# Fitting a minibinder to the phosphatase KdsC

The binder covered a strand and the neighboring helices on the surface of KdsC, a 3-deoxy-D-manno-octulosonate 8-phosphate phosphatase from Pseudomonadota. Every structure and binding outcome described here was computed rather than measured.

Target sequence: MSTDKLSRENIVEYLAGIELLSLDTDGVLTDGGIYFNDAGEEIRKFNVKDGMGIKLAQAKGVKVVIITSSSTPSIGHRAAALGVDHIYLGVSDKREKLTELCADLGLSFDQVVHMGDDLNDIPVMEMVGCPISVADAVQDTIATALFVTDKKGGDGAVREVCDLIVSAKNAGR

Starting binder, 78 residues: GKYRYTLIFEPDPEDAGEDAPVEAVRAADEAAEEYFDDDSDVSLLILNSGRVIVTLTADEVEVDVEGFTVTIVREEVN

A model of the two together, with the target as the first chain:
Amino acid sequence: MSTDKLSRENIVEYLAGIELLSLDTDGVLTDGGIYFNDAGEEIRKFNVKDGMGIKLAQAKGVKVVIITSSSTPSIGHRAAALGVDHIYLGVSDKREKLTELCADLGLSFDQVVHMGDDLNDIPVMEMVGCPISVADAVQDTIATALFVTDKKGGDGAVREVCDLIVSAKNAGR
Amino acid sequence: GKYRYTLIFEPDPEDAGEDAPVEAVRAADEAAEEYFDDDSDVSLLILNSGRVIVTLTADEVEVDVEGFTVTIVREEVN
Repeated sequence: MSTDKLSRENIVEYLAGIELLSLDTDGVLTDGGIYFNDAGEEIRKFNVKDGMGIKLAQAKGVKVVIITSSSTPSIGHRAAALGVDHIYLGVSDKREKLTELCADLGLSFDQVVHMGDDLNDIPVMEMVGCPISVADAVQDTIATALFVTDKKGGDGAVREVCDLIVSAKNAGR
Repeated sequence: GKYRYTLIFEPDPEDAGEDAPVEAVRAADEAAEEYFDDDSDVSLLILNSGRVIVTLTADEVEVDVEGFTVTIVREEVN
């Protein structure tokens, strides 16, 4: 059974209480493509606007966590360059990791957004108060979300959510 | 009109340290932020070697970042 979707107006009210933005990388911060040059060097493609959104959300006091099953250094370098609060690479159980982090930070799951695109995000999305899917996520992941972005993964979906968070924080006080 | 730019950021060899990959990403990000707007398509490619490539669409691009060699390639888009 799919979750009923909130309108953009209603999701903004929900986002006012958010304290943690949890992000997958491949398919959320990227388009899901993994690229290699002729020397076999791995490449990730990120969207600059997503990075600005993360910085703006952090400036409003929202913590950001990146949790990915990938161990590639480029994800770590991107996250570190943005000043991302928490970076977990090579994670096999995203739900367990996020649970540990929330306990450490003293946050309830109602204060958490998780953005996902694929089946391995569903356990986390079922746990958090504000599960959000990117526009091009797999259908079962879309069905789980409270809100689906207009933008695709790697094409501004994270920026879209960050802008909504900033708007909600401004309106909330 | 506008052009499509590819900007390639490489740390100068004498300045390359343990943090060079993160510093390259930060420098590329900051340079790209000067040129994007709502209609801009701006991508950041990060190679495991620490090389960072920015693709963007703009009228004119001038980028000079201390500690980096920036290669600028321009293509007509219209």

The binder's second strand and flanking loops paired, backbone to backbone, with target Glu42, Arg44, Phe46 and Val48. Its first helix lay against target His77, Arg78, Ala80 and Ala81 and reached across to Met52 and Lys55. Each trial made substitutions in the binder and was compared with the parent, the best design up to that point.

## Trial 1: V22A/I46A

Once V22A/I46A was in the sequence, predicted affinity was lower. In the binder's helix, Val22 had touched target His77, Ala80 and Ala81, whereas alanine reached only His77. In the strand, Ala46 kept its backbone pairing and its contact with target Phe46 but lost Ser74 and Arg78. Both smaller side chains probably left the interface underfilled, and the parent was retained.

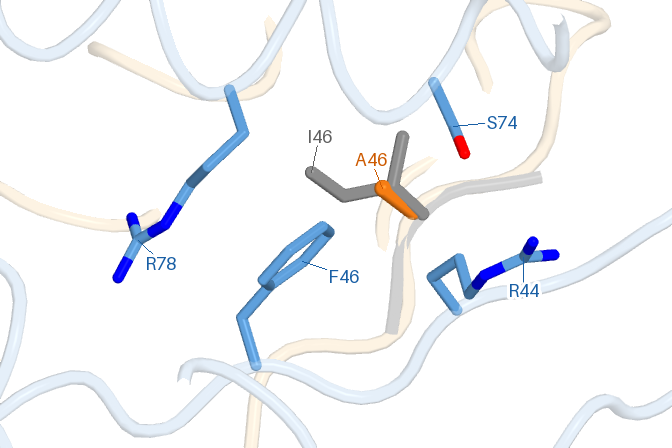
I46A beside target Arg44, Phe46, Ser74 and Arg78, with the old side chain gray, the new one orange and target residues blue. Only one of the repeated predictions is pictured each time, with dashes for its possible hydrogen bonds; some don't hold up in repeat predictions, and the text doesn't count them.

## Trial 2: V25I/L44F

The takeaway for V25I/L44F was that modelled binding deteriorated sharply. Ile25, in the binder's helix, added target His77 to its neighbors Arg78 and Ala81. Phe44, in the strand, added target Val48 to Phe46 and Arg78. Binder Asp37 lost a backbone hydrogen bond to target Lys49, while binder Arg26 gained hydrogen bonds. These contacts did not explain so large a decline, although crowding by the larger side chains was possible. The pair was dropped.

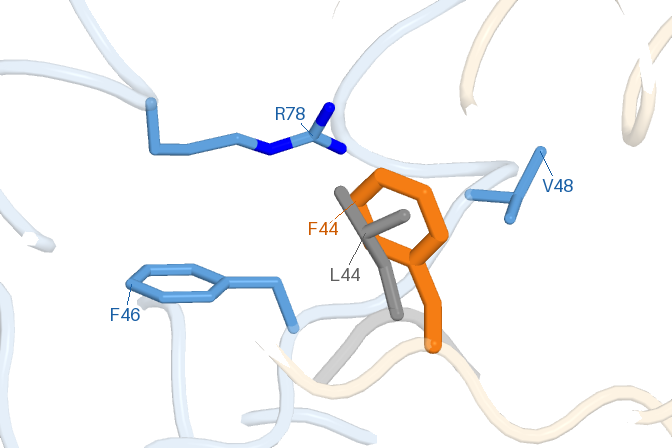
L44F with target Phe46, Val48 and Arg78.

## Trial 3: D29L/I46N

After D29L/I46N, predicted affinity was far lower, and the binder could not be placed reliably. Leucine could not reproduce the salt bridge from the binder's helical Asp29 to target Arg78. Asparagine put a polar amide where binder Ile46 had rested against target Phe46. Either change could have been responsible, and neither was kept.

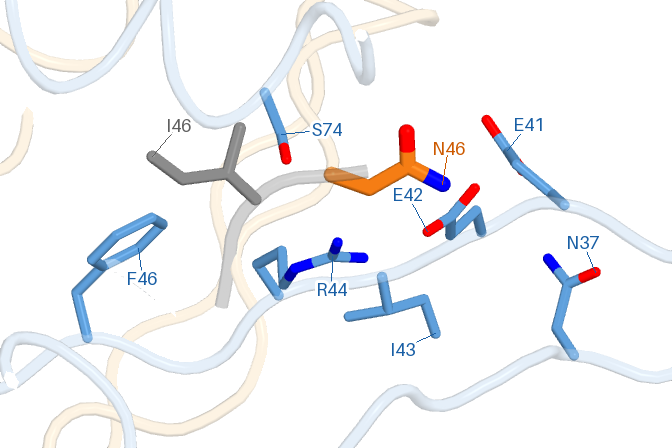
I46N, laid onto the parent's pose, near target Arg44, Phe46 and Ser74.

## Trial 4: D29L/L45R

Given D29L/L45R, the model expected greatly diminished binding and offered no dependable arrangement. The charge at binder position 29 was again removed. In the strand, Leu45 had lain against target Ile43 and Lys45, so arginine may have brought repulsion from that lysine. The two effects could not be separated, and the parent stood.

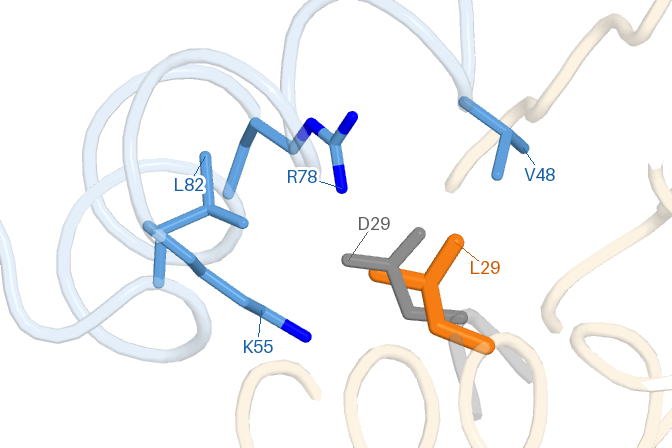
D29L, laid onto the parent's pose, near target Val48, Lys55, Arg78 and Leu82.

## Trial 5: E33V/L44H

E33V/L44H was predicted to be strongly unfavorable, leaving the binder's position uncertain. Glu33, in the binder's helix, had touched target Met52 and formed a salt bridge with Lys55, which valine could not do. Histidine replaced the flexible Leu44 with a polar ring beside target Phe46, plausibly a poor fit. Both substitutions were discarded.

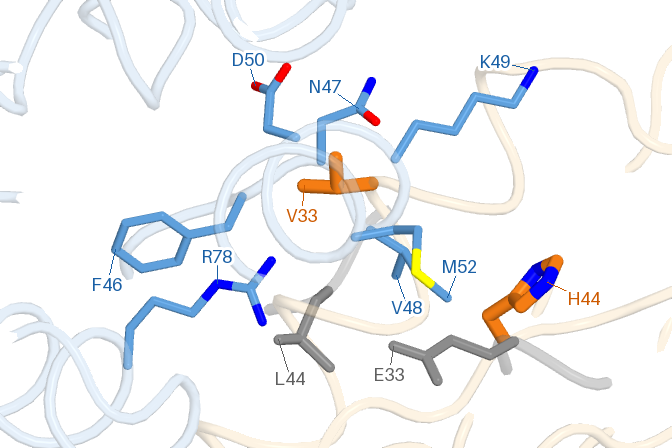
L44H and E33V, laid onto the parent's pose, near target Phe46, Val48, Met52 and Arg78.

## Trial 6: S40M/S49K

With S40M/S49K in the binder's loops, computed affinity fell. Met40 preserved the backbone hydrogen bond to target Lys49. Binder Ser49 had hydrogen-bonded to target Glu41 through both backbone and side chain, and lysine exchanged these bonds for a salt bridge. Binder Leu47 also lost touch with Glu41, and Leu44 moved from target Phe46 and Arg78 to Val48. The new charge pair apparently did not offset the losses, so the parent remained.

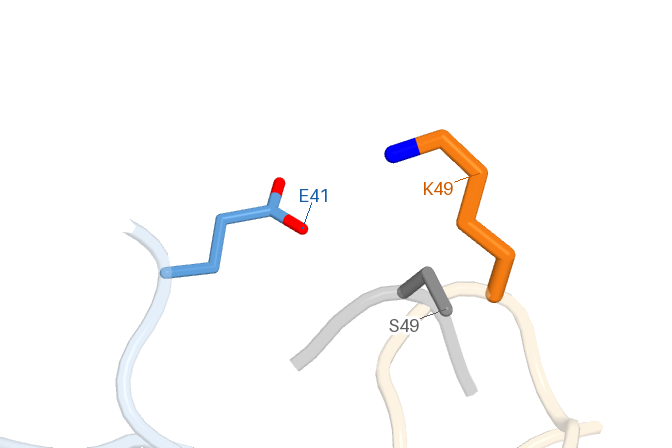
S49K with target Glu41.

## Trial 7: P21V/D39Q

For P21V/D39Q, modelled binding held roughly steady. Valine rested on target His77 as the binder's helical Pro21 had, and binder Glu18 gained a contact there. Gln39, in a loop, only grazed target Lys49, like the aspartate before it. Both positions seemed to allow some latitude, but the variant was not adopted.

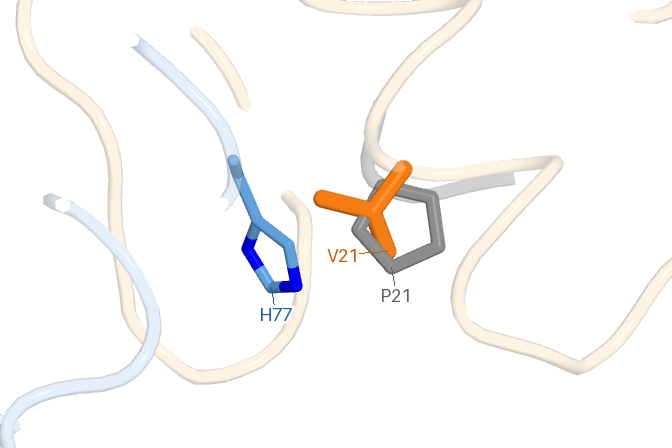
P21V with target His77.

## Trial 8: P21N/R26D

After P21N/R26D, predicted affinity was lower. In the binder's helix, Asn21 still met target His77, but Asp26 scarcely reached Ala81, against which the long arginine had rested. Binder Asp29 gained a salt bridge to target Lys55. Thinner packing or greater polarity along the helix may have outweighed that gain, and the parent was kept.

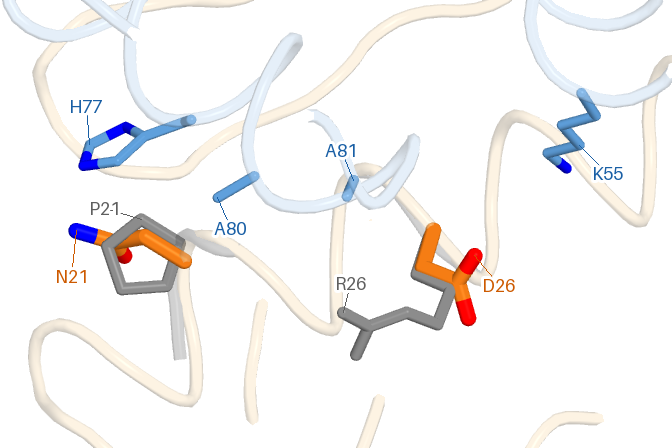
R26D and P21N with target Lys55, His77, Ala80 and Ala81.

## Trial 9: E33P/L44Y

Given E33P/L44Y, the model expected much weaker binding, with no trustworthy placement. Proline removed the binder's salt bridge to target Lys55 and, lacking a backbone amide hydrogen, could have distorted the helix. Tyrosine put a bulky ring where binder Leu44 had fitted against target Phe46 and Arg78. Neither substitution went forward.

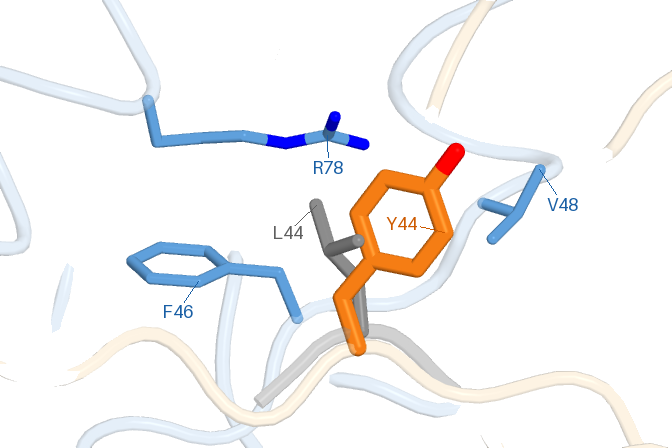
L44Y with target Phe46, Val48 and Arg78.

## Trial 10: R26Y/D29I

R26Y/D29I was unfavorable in the prediction. Binder Tyr26 made little contact with target Ala81, and Ile29 touched target Val48 instead of pairing with Arg78. Nearby, binder Val25, Ala32 and Glu33 lost contact with target Arg78, Val48 and Met52, respectively. The helix appeared less well seated, so the parent was retained.

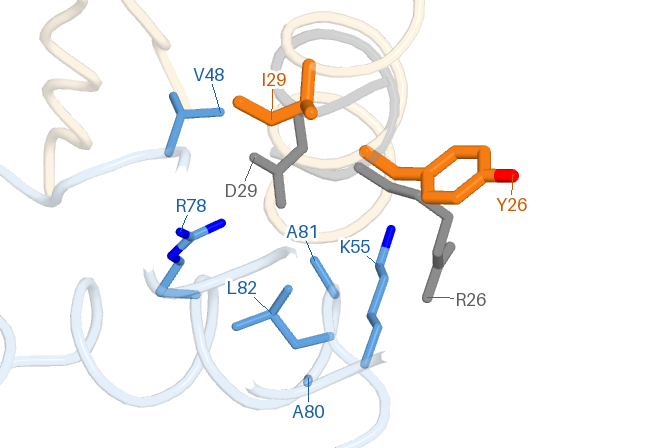
D29I and R26Y with target Val48, Lys55, Arg78 and Ala81.

## Trial 11: L44R/L45E

Once L44R/L45E was introduced, predicted affinity dropped steeply and no reliable complex emerged. Two leucines in the binder's strand, which had covered target Ile43, Lys45, Phe46 and Arg78, became charged. Lost nonpolar packing was a likely cause, perhaps compounded by repulsion between the new arginine and target Arg78. The pair was set aside.

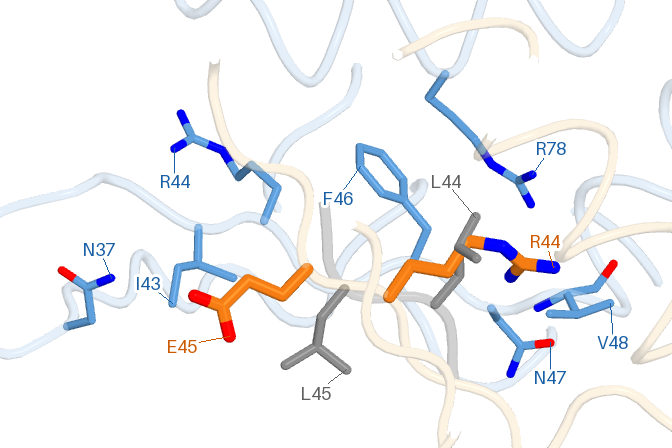
L44R and L45E, laid onto the parent's pose, near target Ile43, Phe46, Val48 and Arg78.

## Trial 12: D38L/L44M

The result for D38L/L44M was that computed binding stayed about level. The binder's loop residue 38 bonded to target Lys49 through its backbone, and leucine preserved this. Met44 kept the strand pairing with target Phe46, while its side chain shifted from Phe46 and Arg78 to Val48. A flexible, nonpolar side chain thus seemed acceptable here, though the parent was not replaced.

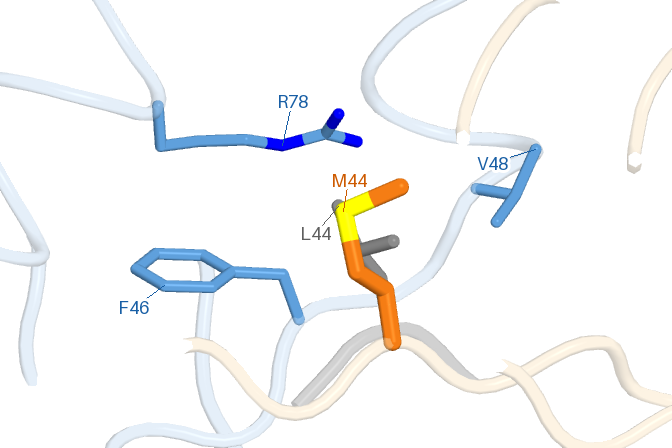
L44M with target Phe46, Val48 and Arg78.

## Trial 13: L47F/T57I

After L47F/T57I, predicted affinity was higher. Binder Phe47 lay against target Glu41 and Ile43, as leucine had, and its broader ring may have covered them more fully. Position 57, in the binder's third strand, had no persistent target contact before or after, although isoleucine could have steadied the fold. Their contributions were not separated, and the variant became the parent.

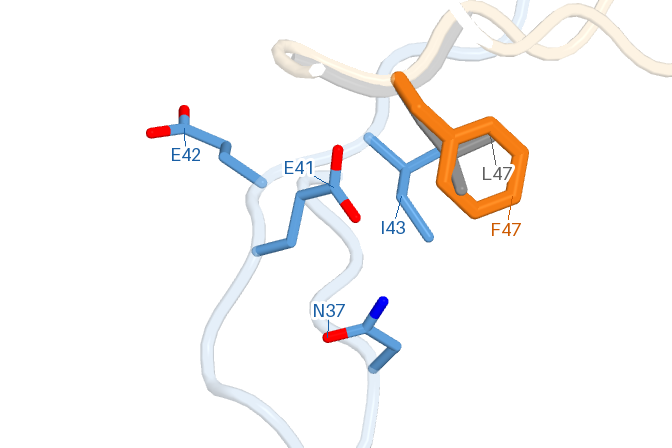
L47F with target Asn37, Glu41, Glu42 and Ile43.

## Trial 14: D12N/F36R

Given D12N/F36R, the model expected improved binding. Both positions lay in binder loops, and residue 12 made no lasting target contact in either form. Phe36 had touched target Val48, Lys49 and Met52, whereas arginine kept only Lys49 and approached the like-charged Arg159. Binder Glu33 gained target Val48 but lost its salt bridge to Lys55, and binder Asp38 and Ser40 lost their backbone bonds to Lys49. The contacts did not account for the improvement. Both substitutions were carried into the new parent.

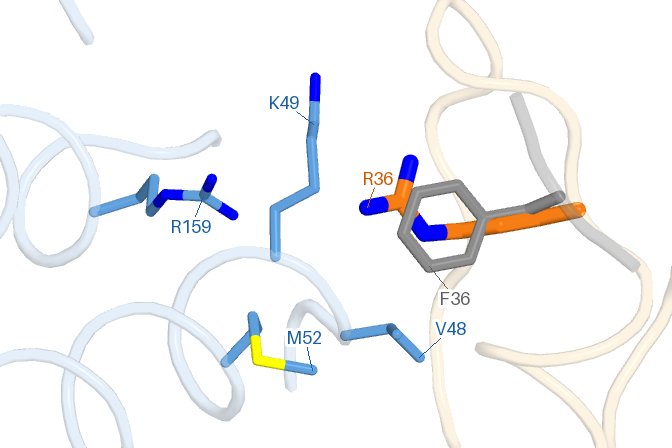
F36R with target Val48, Lys49, Met52 and Arg159.

## Trial 15: R36P/L44K

R36P/L44K was predicted to be unfavorable, and the binder shifted on the target. Pro36 gave up the loop's contact with target Lys49. In this parent, binder Leu44 had paired with target Phe46 and touched Val48. Lysine instead reached target Lys45, the Gly154 backbone and Asp155, forming a salt bridge with the last. The backbone bond to target Val48 passed from binder Val42 to Ser43, suggesting that the strand had slipped. The parent was kept.

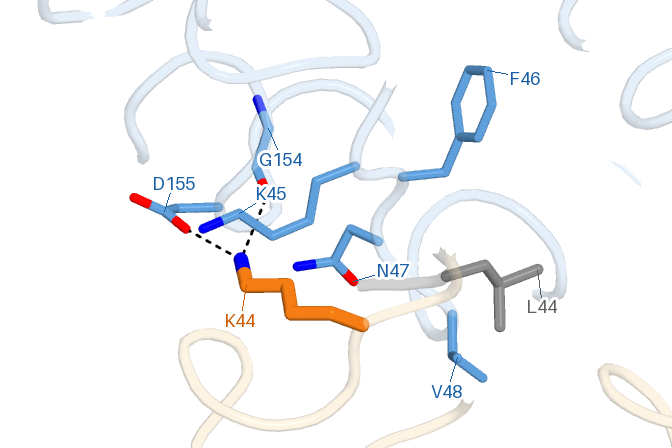
L44K, with the old binder laid onto the new pose, near target Lys45, Phe46, Val48, Gly154 and Asp155.

## Trial 16: R26Q/D38E

With R26Q/D38E in the sequence, predicted affinity was essentially unchanged. Gln26, in the binder's helix, only brushed target Ala81, and loop residue 38 had no stable target contact as either acid. Full contact with Ala81 therefore seemed dispensable at position 26. The parent remained.

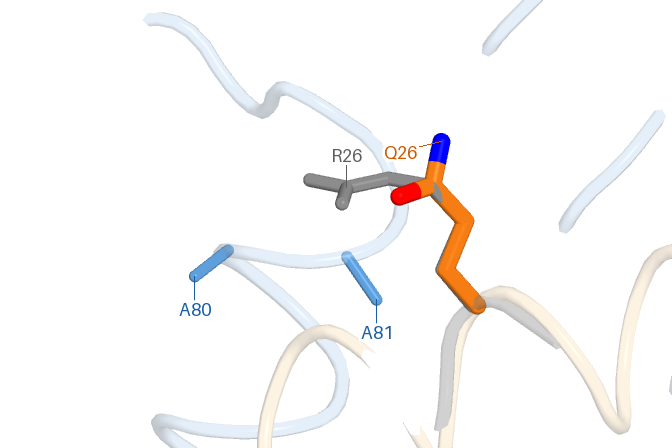
R26Q with target Ala80 and Ala81.

## The final design

The best design came from trial 14 and carried D12N, F36R, L47F and T57I. Its interface was modelled with confidence, and it was predicted to bind better than the starting binder.

Final sequence: GKYRYTLIFEPNPEDAGEDAPVEAVRAADEAAEEYRDDDSDVSLLIFNSGRVIVTLIADEVEVDVEGFTVTIVREEVN

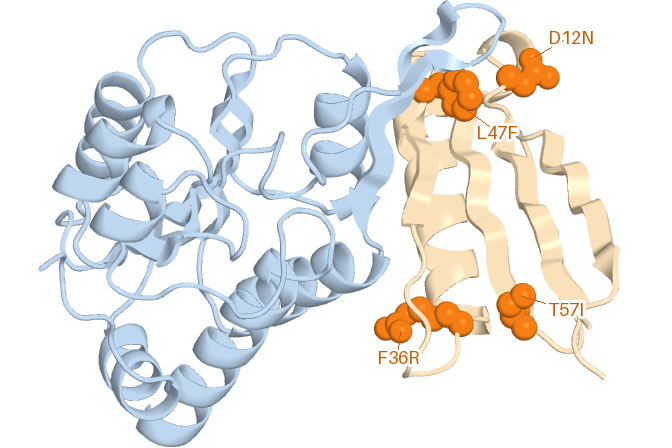
The whole final complex, with the target pale blue, the binder pale orange and side chains that differ from the start as orange spheres.

## What the target asked of a binder

The predictions favored keeping binder Val42, Leu44 and Ile46 paired with target Val48, Phe46 and Arg44. Position 44 suited leucine or methionine, and every variant with a ring or charge there fared worse. Nonpolar side chains were also preferred at binder Leu45, Ile46 and Phe47, the last covering target Glu41 and Ile43.

Along the binder's helix, the predictions favored valines at 22 and 25 against the target's His77 to Ala81 stretch, and Asp29, which finally paired with both target Lys55 and Arg78. Binder positions 21, 26, 38 and 39 accepted some substitutions, and the best design had arginine at 36.

Because substitutions came in pairs, these preferences remained inferences. The changes to avoid appeared to be shrinking the nonpolar contacts, making Asp29 hydrophobic, and buying a salt bridge at the cost of backbone hydrogen bonds.